A protein surface that mixes oily side chains with charged and polar ones sets a binder two chemical tasks. It must cover the nonpolar groups closely, and it must repay any polar group that it strips of water. The largely helical site considered here, on an HPt domain-containing protein from Chitinophagaceae, is such a surface.

The target sequence is: MPIQHPLIDLSYISEISGGDEGYIREVIGIFVDTMATGMLKLSDLIRNNGDFEDIHKQAHFLKSSAGIIKITGVYDSLVKIDGLAKQRTGLDEIKQSLNLIITNYNEALPFLIAGRA

The starting design, a 68-residue minibinder, is: MAERLARPLRDLIEDRLEDYRYLKETSPGSPEVAWVGEQVDKWASLLERQLEIWARIAEEERRRRGLQ

The two are predicted to dock like this:
């Protein structure tokens, strides 16, 4: 059963898979596993005033995955964090963007986990 | 057409490969190297499956057009 949530856009993986539910479930599973570990690391780096280079690398890492399964605002906010960290500036704006990502990701997460099953 | 649809997935895999090469050079033997390598393997396997799906679609399209 396809996931239906206003924040989640599965159109890319549905299109490339021809609607193959097994393929979609595997992509969702890998995405959730990647984001669970990667979001904790990004959050720790930003909240503990970590080095901008580390924040840049982690945001860039997560941005790639966020392009495969789109959650409203998450990709664009990761692009913003990536860019600001690369410029070594804007920590307050980085923190605001992180809050948006966490909010929308946590809202989407239970539905993604259900779609994995 | 299939290659254009695969671009976001190909971009992800290329990013993971760049990460892997950088980590092997700067932090060889770290657990992070192993974890990124696993990400590359998982996404590459999915890309292979996606390409197989599109190859079947392209072959069926050719048969419908009468191309031999």
């Amino acid at each position: 059963m396809p996931i239906q949530h206003p924040l989640i856009d599965l159109s890319y993986i549905s299109e490339i898979s021809g609607g193959d539910e097994g393929y979609i479930r595997e992509v969702i599973g890998i995405f959730v596993d990647t984001m669970a570990t990667g979001m904790l690391k990004l959050s720790d780096l930003i909240r503990n005033n970590g080095d901008f280079e580390d924040i840049h690398k982690q945001a860039h890492f997560l941005k790639s995955s966020a392009g495969i399964i789109k959650i409203t605002g998450v990709y664009d906010s990761l692009v913003k964090i990536d860019g600001l960290a690369k410029q070594r500036t804007g920590l307050d704006e980085i923190k605001q963007s992180l809050n948006l990502i966490i909010t929308n990701y946590n809202e989407a997460l239970p539905f993604l986990i259900a779609g994995r099953a | 057409m299939a290659e254009r649809l695969a671009r976001p997935l190909r971009d992800l895999i290329e990013d993971r490969l760049e990460d892997y090469r950088y980590l092997k050079e700067t932090s060889p033997g770290s657990p992070e190297v192993a974890w990124v390598g696993e990400q590359v393997d998982k996404w590459a396997s999915l890309l292979e499956r996606q390409l197989e799906i599109w190859a079947r679609i392209a072959e069926e399209e050719r048969r419908r057009r009468g191309l031999q």

Nothing here has been measured; every structure and outcome is a computed prediction. Each candidate is made from the best design so far, called the reference, and compared with it. All changes are in the binder.

Ala6Val with Glu32Arg, compared with the starting design, is predicted to leave affinity about the same. The changes lie in the first and second helix, respectively. Neither design settles into a reliable pose, so no contacts can be assigned, and the start remains the reference.

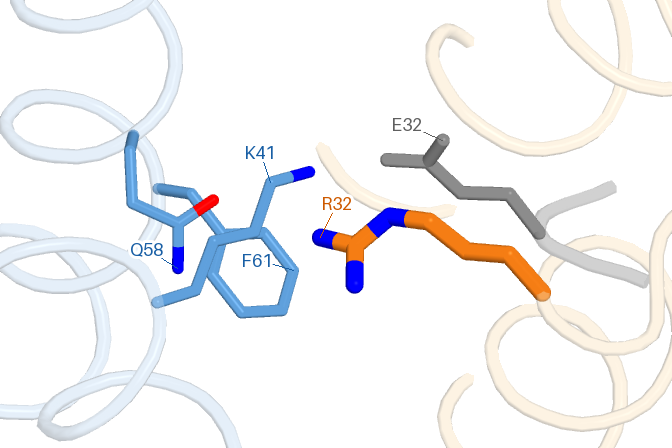
Glu32Arg with target Lys41, Gln58 and Phe61, showing the old side chain in gray, the new one in orange and target residues in blue. In every panel, a dashed line is a polar contact in that particular model; the text counts only contacts that most of the models share.

Asp11Glu with Gln50Ala makes a much stronger predicted binder, which becomes the reference. A credible pose now appears, with Ala50 of the second helix resting against target Ile16 and Tyr23, while Glu11 makes no lasting contact. A small nonpolar side chain may let the helix approach this oily patch, though the two changes are not tested separately.

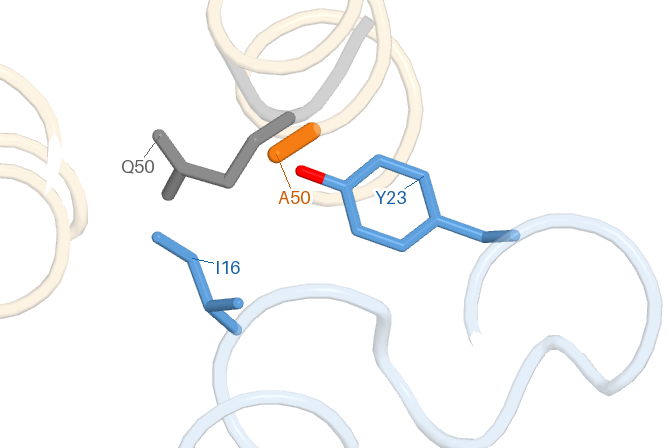
Gln50Ala with target Ile16 and Tyr23.

With Pro8Asn and Asp15Asn, both in the first helix, predicted affinity falls. Asn8 keeps proline's contact with target Tyr12 and adds a hydrogen bond to the backbone of target Gly67. Asn15, however, loses aspartate's hydrogen bond to target Ser64 and only grazes that residue and His60. Binder Arg16 picks up a bond to Ser64, but the new bonds apparently do not compensate.

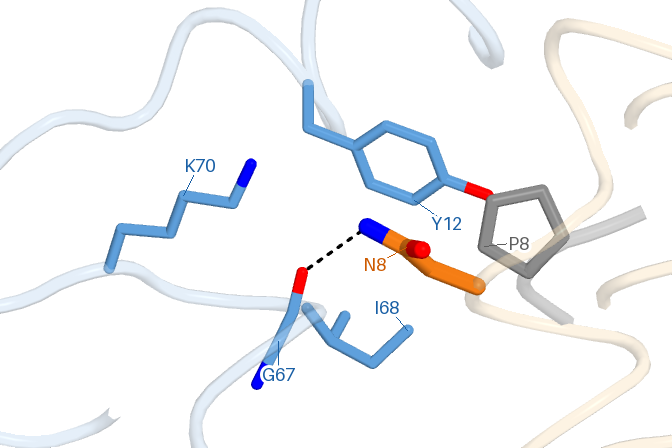
Pro8Asn with target Tyr12, Gly67 and Ile68.

Leu5Val with Leu9Asn is predicted to reduce affinity sharply. Leu5 lies against target Glu15 and forms a backbone hydrogen bond with target Tyr12, whereas Val5 holds no steady contact. Leu9 covers target Tyr12 and Ile16, but Asn9 reaches only Ile16, and the pose shifts. Shorter or more polar side chains probably cover this patch less well.

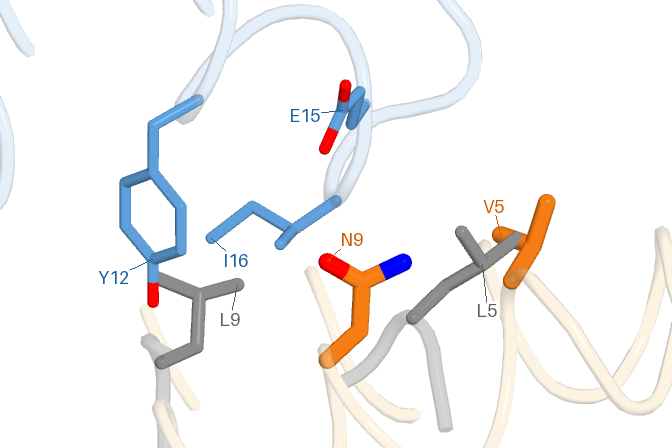
Leu5Val and Leu9Asn with target Tyr12, Glu15 and Ile16, the old binder laid onto the new pose.

Pro8Glu with Arg16Leu leaves the binder much weaker in the model. Glu8 still touches target Tyr12 and adds a hydrogen bond to it. Leu16 keeps arginine's contact with target Phe61 but cannot make its hydrogen bonds to the Phe61 backbone and Ser65. The binder moves, and Leu5 and Leu9 lose their hold on target Tyr12. Either change could be responsible.

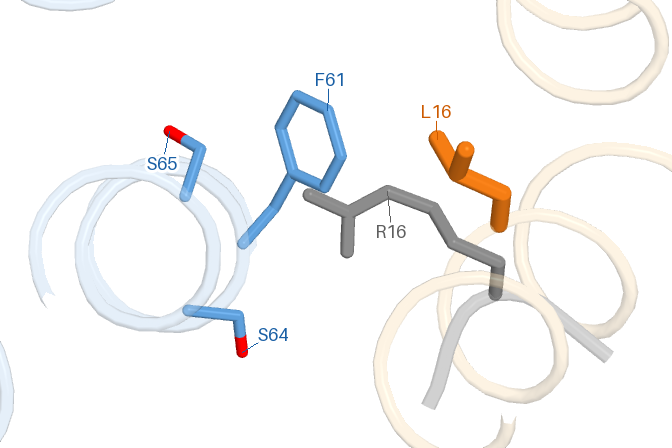
Arg16Leu with target Phe61, Ser64 and Ser65.

When Pro8Lys is combined with Asp15Asn, expected affinity drops steeply. No reliable pose remains, so the contacts of Pro8 with target Tyr12 and of Asp15 with target Ser64 have no identifiable replacements. The earlier Asn15 candidate keeps a pose, which suggests that lysine suits position 8 less than asparagine does.

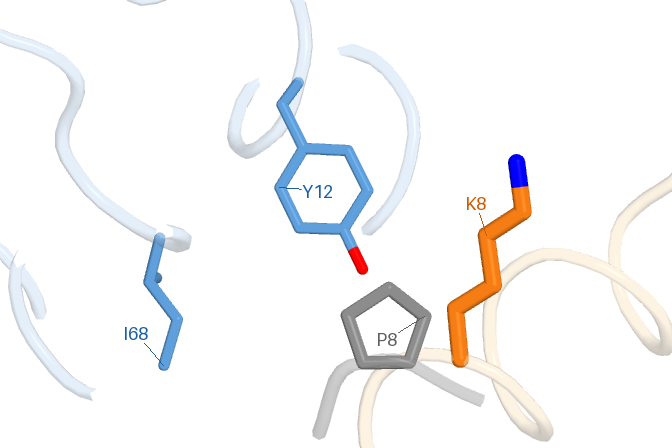
Pro8Lys with target Tyr12 and Ile68.

Leu5Met with Leu46Tyr is predicted to lower affinity. Met5 reproduces the contacts of Leu5, and Tyr46, in the second helix, meets target Tyr23, Glu26 and Val27 just as leucine does. The loss appears elsewhere, as binder Leu9 leaves target Tyr12 and Ile16. The bulkier ring or the longer methionine may disturb the seating of the helices.

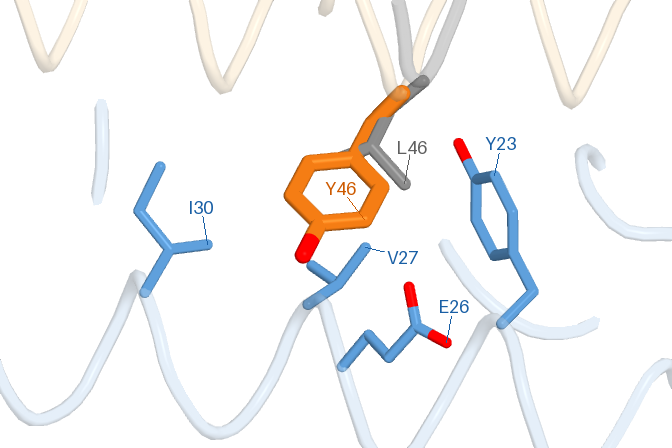
Leu46Tyr with target Tyr23, Glu26, Val27 and Ile30.

Arg16Gln with Ala50Glu gives a weaker predicted binder. Gln16 retains contact with target Phe61 and the hydrogen bond to Ser65, but not the bond to the Phe61 backbone. Glu50 loses target Ile16 and scarcely reaches Tyr23, and contacts near the binder's N-terminus rearrange. A carboxylate is plausibly a poor match for the nonpolar surface that alanine covers.

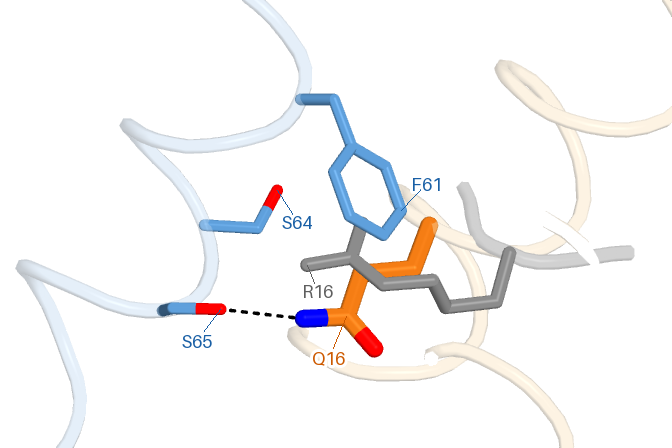
Arg16Gln with target Phe61, Ser64 and Ser65.

With Lys42Glu and Arg49Lys in the second helix, computed affinity declines. Glu42 lies against target Ile30 as lysine does, and Lys49 preserves both the contact with target Tyr23 and the salt bridge to Glu26. Binder Glu32 even gains a salt bridge to target Lys41. The contacts do not explain this result.

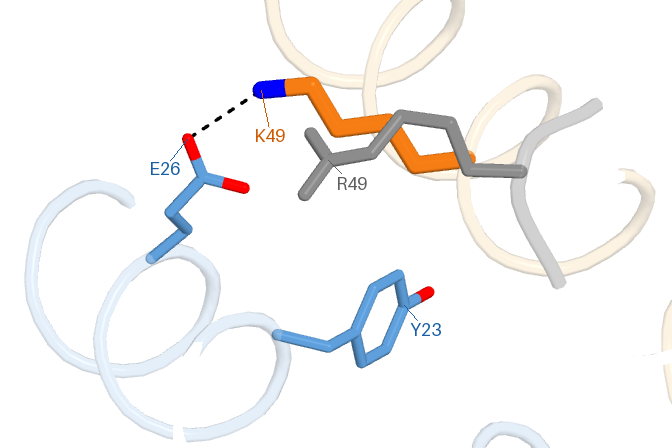
Arg49Lys with target Tyr23 and Glu26.

Leu9Ile with Ala50Tyr is predicted to weaken binding greatly. Both positions keep their target partners, Tyr12 and Ile16 for Ile9, and Ile16 and Tyr23 for Tyr50. Yet binder Trp54 loses its hydrogen bonds to the backbone of target Glu15 and Ile16, and binder Leu12 leaves target Ile68. A large ring at position 50 may hold the helix away, although the different branching of isoleucine could also matter.

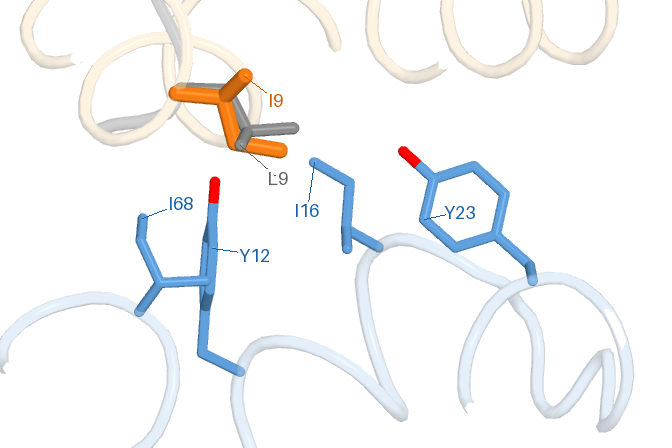
Leu9Ile with target Tyr12, Ile16, Tyr23 and Ile68.

Pro8Ile with Tyr22Arg leaves the binder weaker, as modelled. Ile8 touches target Ile68 as well as Tyr12, but the pose shifts and Leu5 and Leu9 slip off Tyr12. Further along the first helix, Tyr22 rests against target Lys57, whereas Arg22 brings a positive charge close to that lysine, which probably repels it.

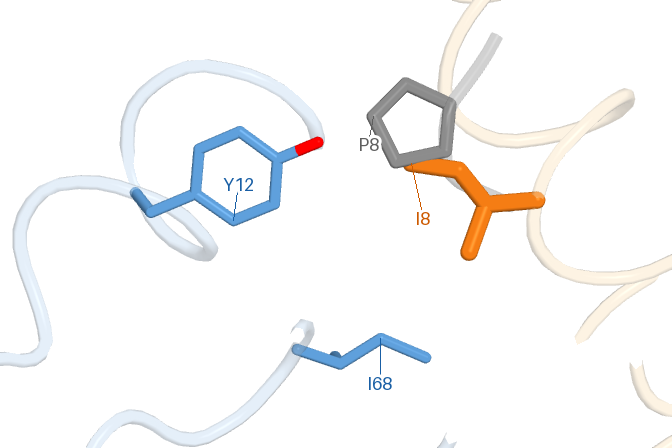
Pro8Ile with target Tyr12 and Ile68.

With Asp15Glu and Asp19Phe, predicted affinity rises, and this candidate becomes the reference. Binder Glu15 keeps the hydrogen bond to target Ser64 and, being a carbon longer, also lies against His60 and Phe61. Asp19 hardly reaches target Phe61, whereas Phe19 packs against both that ring and Lys57. Binder Tyr22 also gains a hydrogen bond to target Asp54 and contact with Glu53. Better coverage around Phe61 is a likely source of the gain.

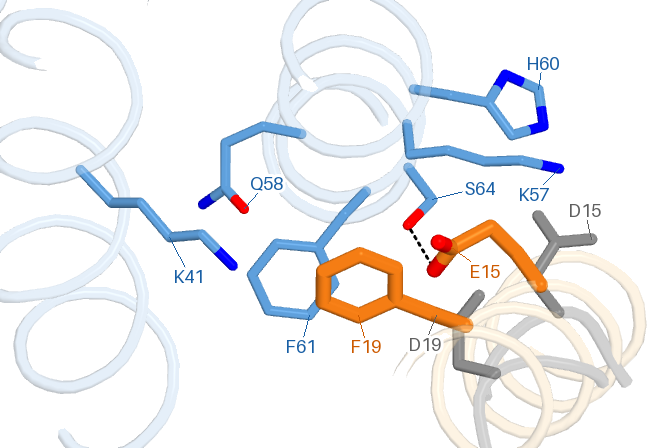
Asp15Glu and Asp19Phe with target Lys57, His60, Phe61 and Ser64.

Glu15Asp with Arg49Phe is predicted to reduce affinity greatly. Asp15 still bonds to target Ser64 but gives up the packing on His60 and Phe61. Phe49 stays against target Tyr23 but has no charge to pair with Glu26. Lost coverage and a lost salt bridge may both contribute.

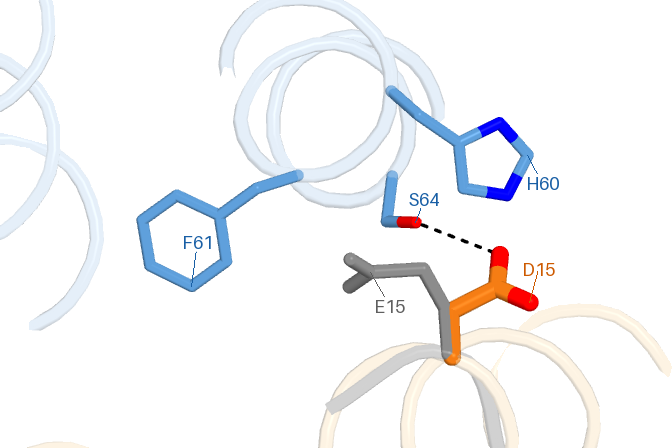
Glu15Asp with target His60, Phe61 and Ser64.

Leu12Lys with Glu15Thr yields a far weaker binder in the prediction. Lys12 keeps leucine's contacts with target Ser64 and Ile68 and adds a hydrogen bond to Ser65, but it brings a charge into the interface, where shedding water may be costly. The shorter Thr15 touches target His60 and Ser64 while losing Phe61 and the hydrogen bond.

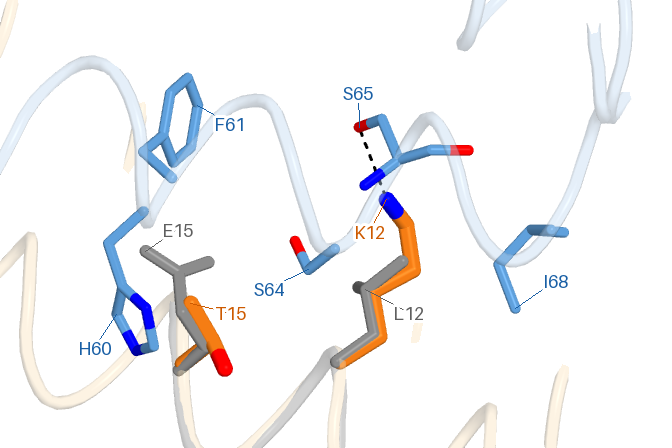
Leu12Lys and Glu15Thr with target His60, Phe61, Ser64, Ser65 and Ile68.

With Arg16Leu and Phe19Leu, expected affinity increases, and this candidate becomes the reference. Leu16 gives up arginine's hydrogen bonds but stays on target Phe61, while Leu19 keeps the contacts with Lys57 and Phe61. Binder Leu12 moves from target Ile68 onto Phe61 and Ser65, and binder Glu15 switches its hydrogen bond from Ser64 to His60. The leucines appear to form a nonpolar cluster around the Phe61 ring. Arg16Leu also features in a much weaker candidate, with Pro8Glu and aspartates at 15 and 19, so its value may depend on the rest of the helix.

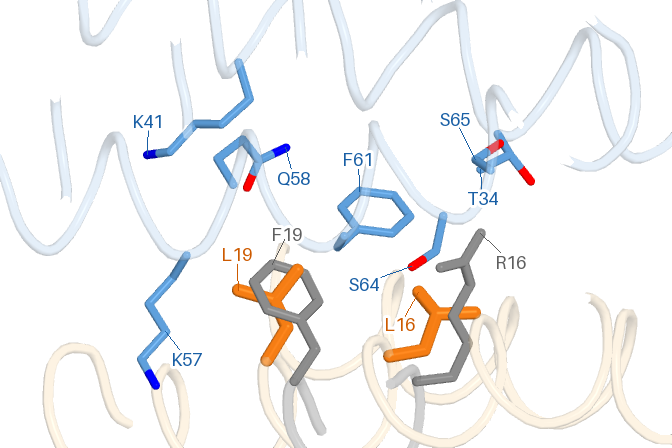
Arg16Leu and Phe19Leu with target Lys57, Phe61, Ser64 and Ser65.

Glu18Trp with Trp35Met is predicted to cut affinity severely. Trp18 touches target Lys57 but forfeits glutamate's salt bridge to it. In the second helix, Trp35 spans target Thr34, Thr37 and Phe61, whereas the slimmer Met35 reaches only Thr37. Binder Leu19 and Tyr22 lose contacts too, suggesting that this whole end of the interface loosens.

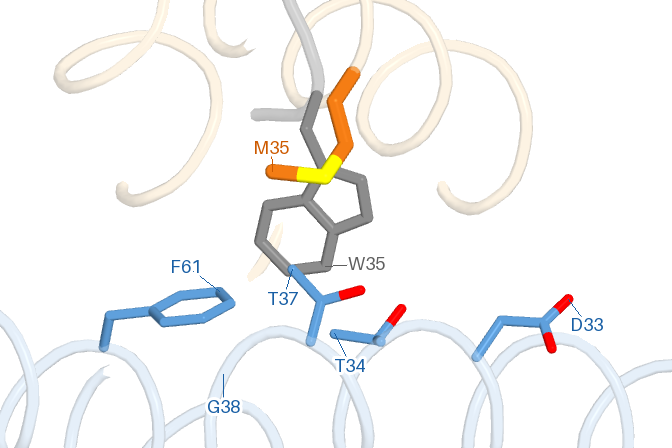
Trp35Met with target Thr34, Thr37 and Phe61.

The best design is therefore the Arg16Leu and Phe19Leu candidate, which has a confidently modelled interface and is predicted to bind far better than the start. In all, it carries Asp11Glu, Asp15Glu, Arg16Leu, Asp19Leu and Gln50Ala.

Its sequence is: MAERLARPLRELIEELLELYRYLKETSPGSPEVAWVGEQVDKWASLLERALEIWARIAEEERRRRGLQ

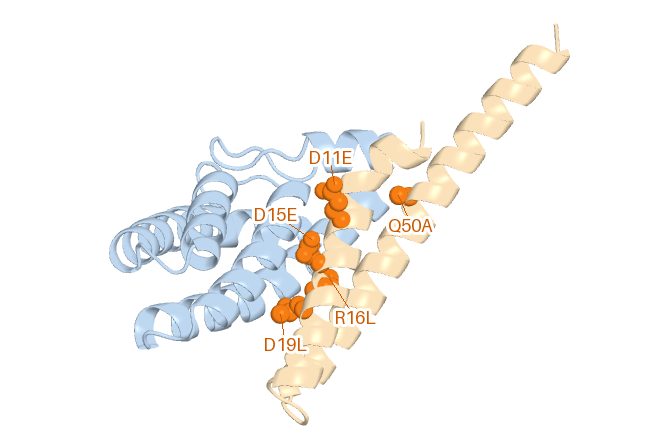
The final complex, with the target in pale blue, the binder in pale orange and side chains that differ from the start as orange spheres.

Because changes come in pairs, preferences at single positions remain inferences. The predictions favor nonpolar cover for target Phe61, supplied by binder Leu12, Leu16, Leu19 and Trp35, and for target Tyr12, supplied by Pro8 and Leu9 with Leu5 alongside. On the second helix, Trp43 and Leu46 cover target Val27 and Ile30, while Ile53 and Trp54, never varied, meet target Tyr23 and Ile16, respectively. Position 50 fares best as a small alanine, although it makes no steady contact in the final model.

Around this core, the models favor matched polar partners: binder Glu15 for target His60, Glu18 for Lys57, Tyr22 for Asp54, Glu32 for Lys41 and Arg49 for Glu26. They disfavor replacing Pro8, shortening Glu15 or Trp35, placing charge at 12 or 50, adding bulk at 46 or 50, and bringing a positive side chain near target Lys57.